Q: What surface does this minibinder cover on its target, bacterial D,D-heptose 1,7-bisphosphate phosphatase?

Target sequence: MKLPAIFLDRDGVINEKLPEGKYVTKWEEFTFLPGVFEALHRLKNGGFLIIVVTNQRAVAKGLISMKELEKIHRLMVQEIQRNGGDIDGIYVCPHDDSDDCFCRKPKPGLILQAIEDFEKRNILIDVNKSYLIGDSIRDILAGKKVGLSTIKLGSDYCSADYHFDSLLEAVKYILSNAN

Starting binder: MKLPKDKKDKKMLVDLIRLIIELIESNSEEYKKYLKLSPEERSQRLKKYGFKDFMDLGEWVMKNKNSPEIKKYLQ

Predicted structure:
């Protein structure tokens, strides 16, 4: 079975970004951005796989454990589900730049891992009909390395294929073009 | 890992290594060709050289791509 996918950054796309140098390390610091629940509900109804790919440098810095981060992500998914959406996969890079890993965006490792994992479940991600949505150039470059269409959120322009102010606006565009 | 020296096995491993290097450098053309192979064929190629999955290959390449041994092997 071949399905389109939306690869989402977490910070600045699903939840509010904290000031530079600050990280979401507990659930109380996690705030959903406006329109996210409606956006994810629409994507689910549109038949898209919804896959989170996120750099979480706070783990490398010892500010949160992988177990604590997993708890935050379970609570995040629960709230999304209560509001009619879903998340089909979550992929985390726990490294800092100095770790020289393959998974930290703009490297494509998290996206490639997701594609491979779904294929093992007999689900082929249709890369040509799939998008990466992020709020930073790092996200956009990771998507481009794999050949995904790229959407940048926020006011700053970059080399992304499309630019929108919010996830909901991006989703409306995506769904109007799926027709 | 043990680098194969015979021409056929070397070519297959070199192709996998170059695929990762090119992805890092924002060239997905070899990756797109790789995706035309069946999932079973892709898995078999990775396992032949002791890689569990594509992430395992990628991490190995990141650690080794700049070593004199690998640079010479890719020539």

A: It covers a loop carrying the target's F102, a helical face with L112, E116 and E119, and neighbouring K145 and V146. All structures and binding effects here are computed, and none is measured. Changes are always in the binder, and the partners they touch belong to the target.

Q: The first trial is L23V, in helix 1, where leucine rests against the target's L112. What happens?

A: The variant is predicted to bind more tightly and becomes the reference, the running best on which later trials build. Valine meets P108 and K145 instead, and the binder's K32 gains a hydrogen bond to N128. The shorter, branched side chain may let the helix settle better.

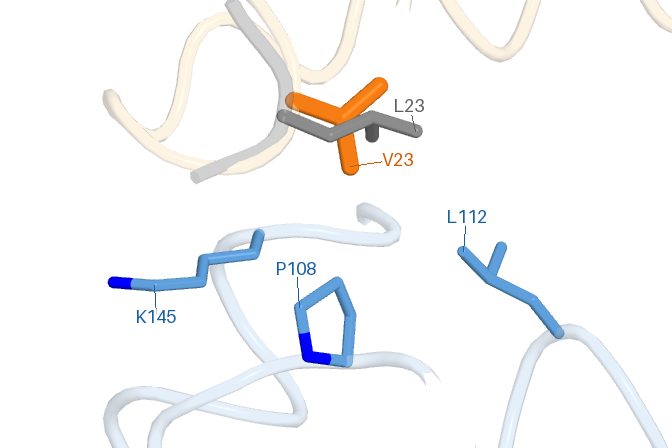
L23V near target P108, L112 and K145, with the old side chain gray, the new one orange and target residues blue. Dashes in these pictures mark polar contacts in a single prediction; a bond that most other predictions lack is treated as absent in the text.

Q: F54, in helix 4, lies against L112 and hydrogen-bonds through its backbone to E116. What does F54P do?

A: Predicted binding weakens, so the reference stays. Proline touches only E116. Losing the hydrophobic contact probably matters, as does proline's lack of a backbone NH to donate.

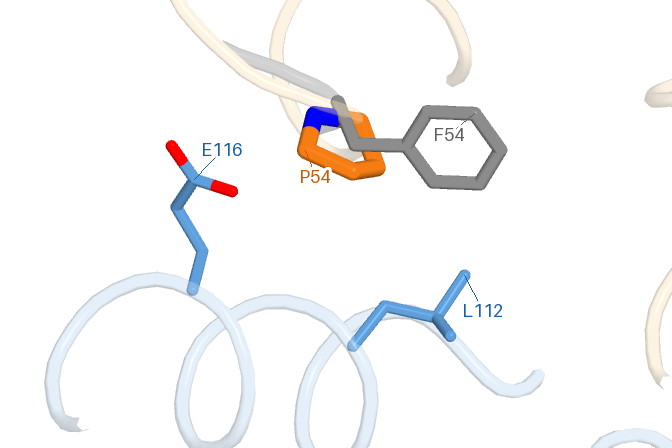
F54P beside target L112 and E116.

Q: And R42P with E59F? R42, in helix 3, forms a salt bridge with E119. E59, in helix 4, touches C101 and F102 and hydrogen-bonds to the F102 backbone.

A: The pair is predicted to bind much more weakly, with no reliable placement on the target. Proline removes the charge and may disrupt the helix, but the phenylalanine could also contribute.

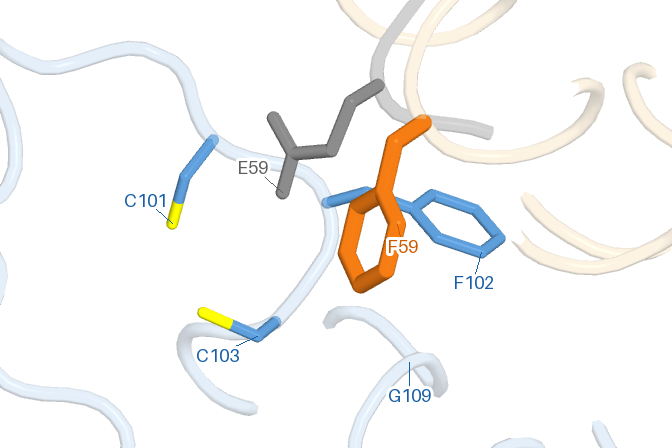
E59F overlaid on the earlier pose, near target C101 and F102.

Q: S26, in a loop, hydrogen-bonds to the target's K145. How does S26D fare?

A: It is expected to bind more weakly, even though aspartate forms a salt bridge with K145. The contacts don't explain this, though stripping water from a charge can cost more than pairing it returns.

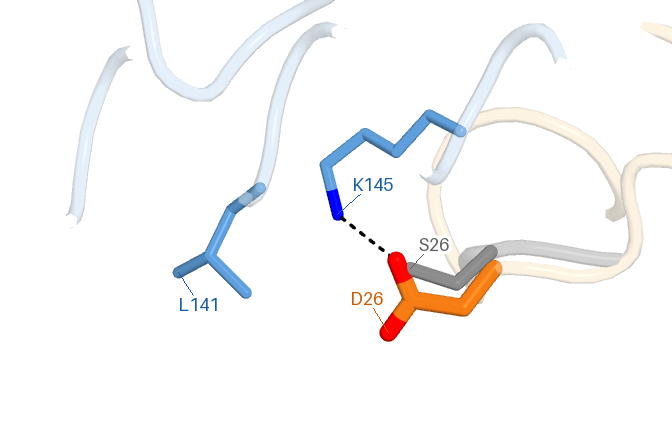
S26D near target L141 and K145.

Q: Next come Y31M, L35Y and D53I. In helix 2, Y31 covers L112, I115 and V146, while L35 grazes I115 and V127. The loop residue D53 sits near E116, a like charge.

A: Modelled binding is far weaker, and no convincing complex emerges. Losing tyrosine's broad ring may outweigh any relief of repulsion, though the three effects can't be separated.

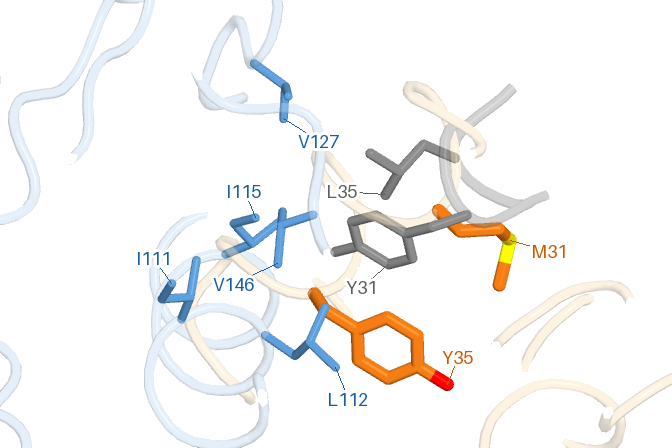
Y31M and L35Y overlaid on the earlier pose, near target L112, I115, V127 and V146.

Q: What about V23S, where valine sits against P108 and K145?

A: This change alone is predicted to make binding much weaker and leaves the pose uncertain. Serine is small and polar, so the site probably needs nonpolar bulk against the proline ring and the lysine's carbon chain.

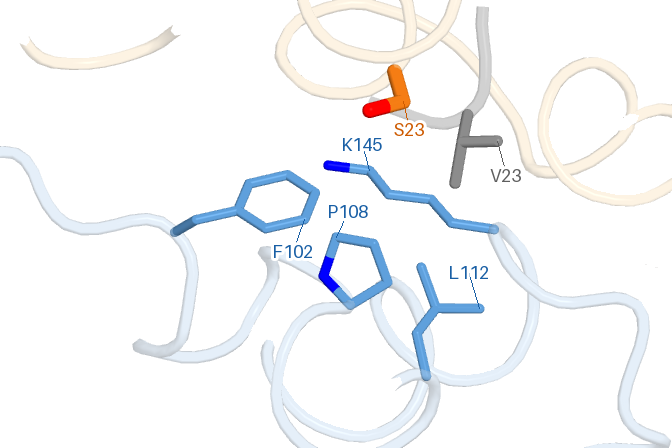
V23S near target P108 and K145.

Q: F54I and M62K both lie in helix 4. F54 engages L112 and E116, and M62 touches D100, F102 and K107. What follows?

A: Far weaker binding is predicted, without a dependable pose. Isoleucine may not replace the ring's packing, and lysine would bring a positive charge near the target's K107. Either could be responsible.

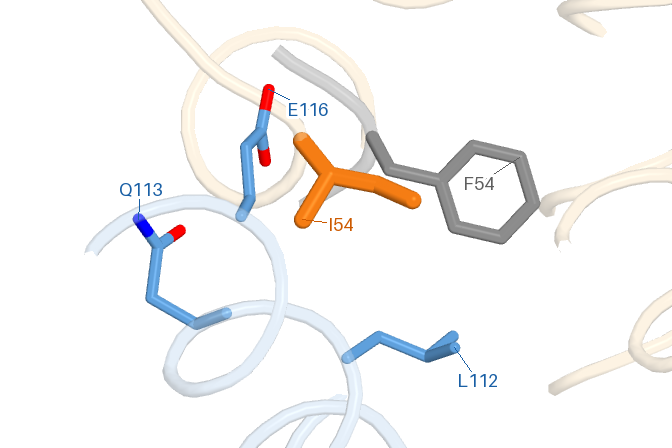
F54I near target L112, Q113 and E116.

Q: P39, in helix 3, leans on E119. What comes of P39R?

A: Predicted binding is about the same, and the reference is unchanged. Arginine keeps that contact and adds hydrogen bonds to N122 and the E119 backbone. These may merely replace bonds to water.

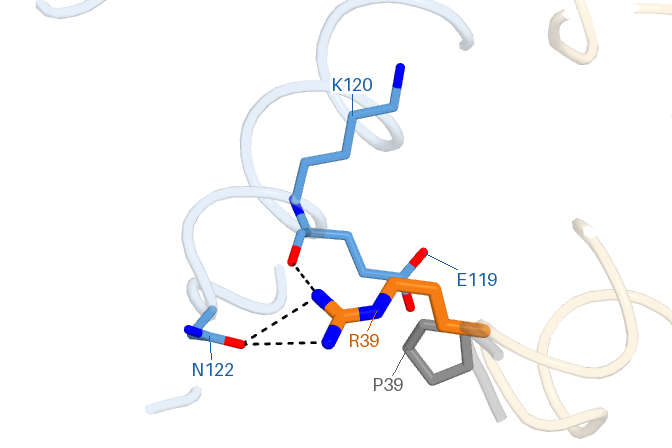
P39R near target E119, K120 and N122.

Q: Suppose F54I and M62K are joined by G58V? F54 and M62 have the same partners as before, and G58, between them in helix 4, only brushes F102.

A: Again the design is expected to bind much more weakly than the reference, with no settled position. Valine doesn't rescue the pair, and its own effect is hidden.

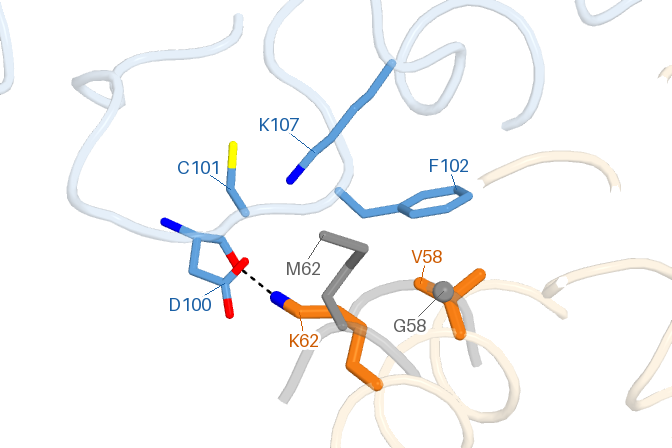
M62K and G58V near target D100, F102 and K107.

Q: And M55L with M62K? M55, in helix 4, nestles among F102, C103, G109, L110 and Q113, while M62 meets D100, F102 and K107.

A: The prediction is much weaker binding and no trustworthy pose. M62K is common to three such results, making it suspect, but it never appears alone. Leucine may also fit poorly where flexible methionine does well.

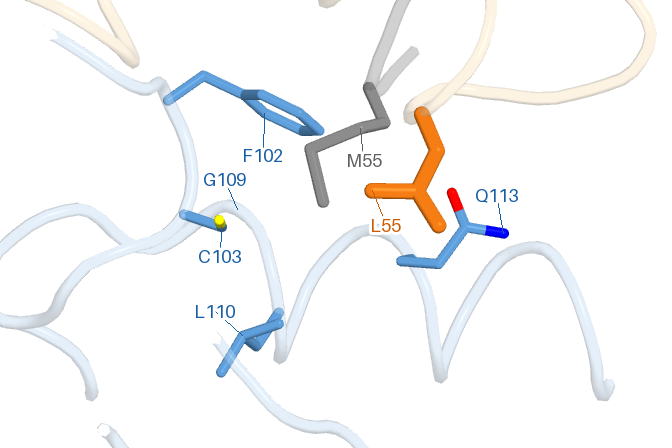
M55L among target F102, C103, G109, L110 and Q113.

Q: Now take I24M, P39Y and E59L. I24, in helix 1, touches F102 and makes a backbone hydrogen bond to K145. P39 meets E119, and E59 contacts C101 and F102, including the latter's backbone.

A: Together they are predicted to bind more tightly, giving a new reference. M24 spans F102, P108 and K145, Y39 lies along E119 and K120, and L59 meets D100 and C101. The binder's K63 also reaches D100. The hydrogen bonds from positions 24, 26 and 59 disappear, as does M62's contact with K107. Broader packing plausibly compensates, though no single change can take the credit.

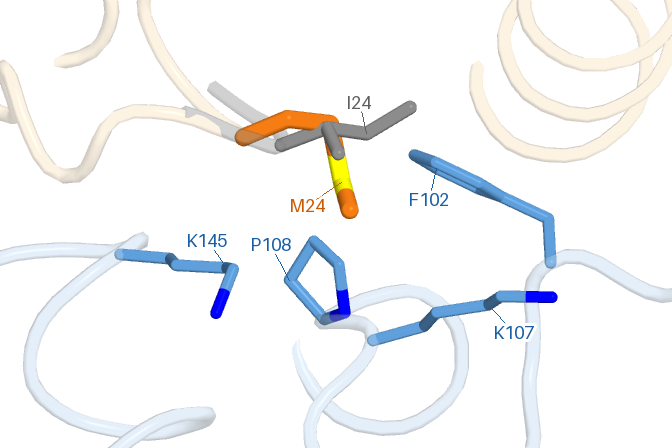
I24M near target F102, P108 and K145.

Q: How about M24G, K32Y and M55D? M24 spans F102, P108 and K145. K32, in helix 2, bonds to N128 and touches G147, and M55 meets F102, C103, G109 and Q113.

A: Computed binding becomes far weaker, with no clear docking arrangement. Removing both methionines from around F102, and putting a charge in one's place, is a likely cause, although K32Y may add to it.

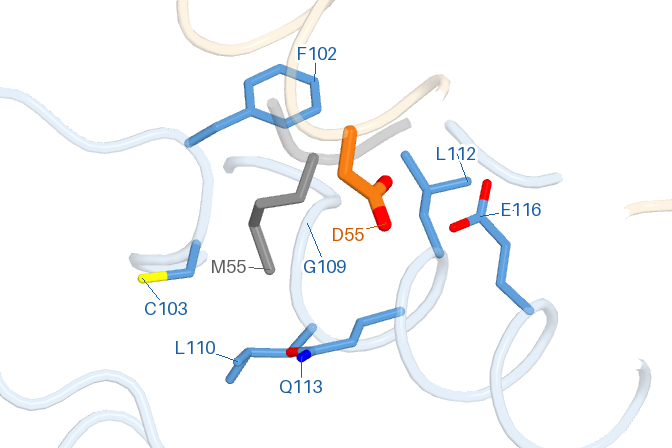
M55D overlaid on the earlier pose, near target F102, C103, G109 and Q113.

Q: Another trial combines M55F, G58W and K63R in helix 4. M55 occupies that same site beside F102, G58 skims F102, and K63 touches D100.

A: This variant is predicted to bind much more weakly. F55 retains only Q113, W58 lands on P108, G109 and L112, and R63 has no stable partner. Despite some new contacts elsewhere, the binder's I20 and M24 lose F102, and V23 loses P108. The large rings probably crowd helix 1 away.

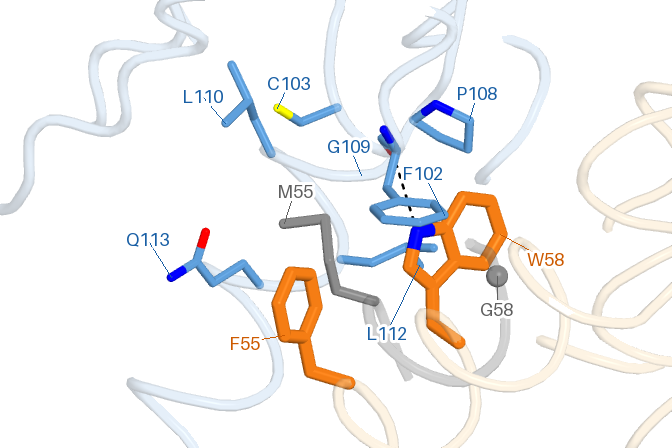
M55F and G58W near target F102, P108, G109, L112 and Q113.

Q: What of V23I with Y39F? V23 touches P108 and K145, and Y39 lies along E119 and K120.

A: Tighter binding is predicted, and this becomes the reference. Both residues keep their partners, so the contacts don't reveal why. Isoleucine may fill its site better, and the tyrosine hydroxyl appears dispensable.

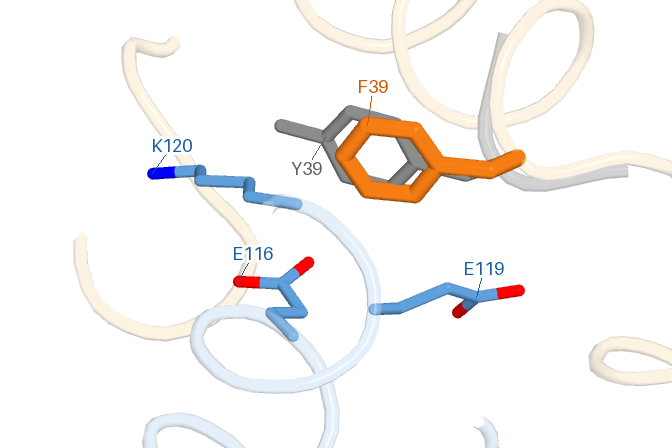
Y39F near target E116, E119 and K120.

Q: Then I23E, S28I and Y31T? I23 meets P108 and K145. In helix 2, S28 touches V146, and Y31 covers L112, I115 and V146.

A: The design is expected to bind far more weakly, and its placement is unresolved. A charge at position 23 and a lost ring at 31 would both erode hydrophobic packing, while the part S28I plays is unknown.

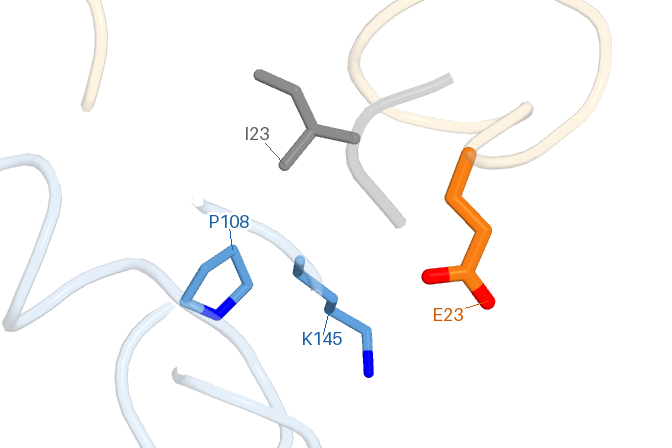
I23E overlaid on the earlier pose, near target P108 and K145.

Q: K63 rests against the target's D100. What does K63S do?

A: It leaves predicted binding essentially unchanged, and the reference keeps K63. Serine makes no lasting contact, suggesting that the lysine contributes little.

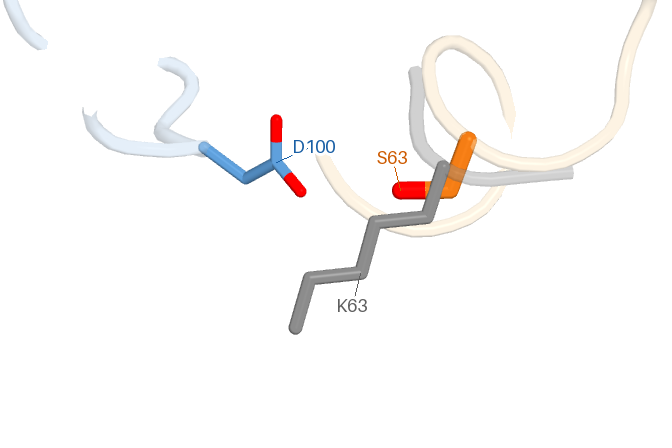
K63S beside target D100.

Q: And R42F, F54L and M55D? R42 pairs with E119, F54 engages L112 and E116, and M55 meets F102, C103, G109 and Q113.

A: Much weaker binding is predicted, with no credible pose. The salt bridge and the ring at 54 go, and aspartate enters a largely nonpolar site. Any of these could contribute.

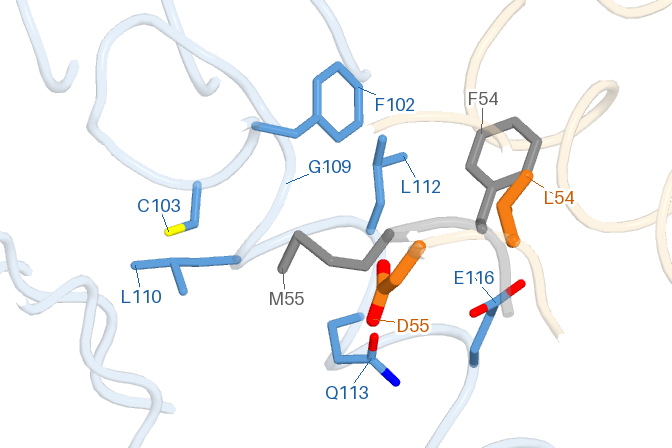
M55D and F54L overlaid on the earlier pose, near target F102, L112 and E116.

Q: Which design comes out best overall?

A: The one carrying L23I, I24M, P39F and E59L relative to the start. It is predicted to bind much more tightly than the starting binder, with a confidently modelled interface.

Final binder: MKLPKDKKDKKMLVDLIRLIIEIMESNSEEYKKYLKLSFEERSQRLKKYGFKDFMDLGLWVMKNKNSPEIKKYLQ

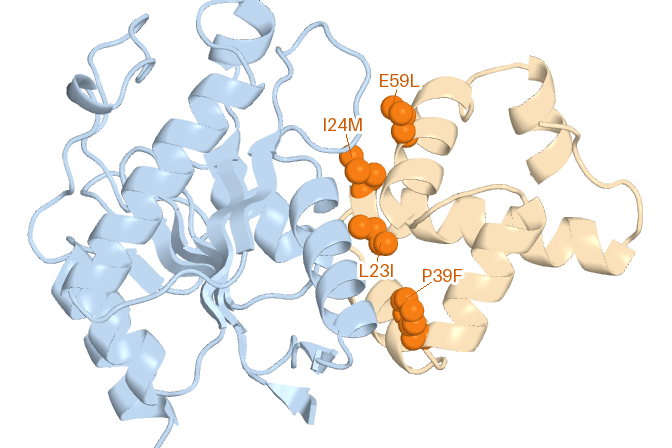
The final complex, with the target pale blue, the binder pale orange and side chains that differ from the start as orange spheres.

Q: What does this target want from a binder?

A: The predictions favor nonpolar packing around the target's F102, P108 and L112. Binder position 23 gives the clearest evidence, preferring branched, hydrophobic valine or isoleucine, and F54 does better than proline. Evidence from combined changes supports methionines at 24, 55 and 62 around F102, tyrosine at 31 over L112 and V146, phenylalanine at 39, leucine at 59, and R42 paired with E119.

They disfavor serine at 23 and aspartate at 26 and, less certainly, charges at 23, 55 or 62, proline at 42, and large rings at 55 and 58 together. Extra polar contacts at 26 or 39 bring no predicted gain, and position 63 appears tolerant.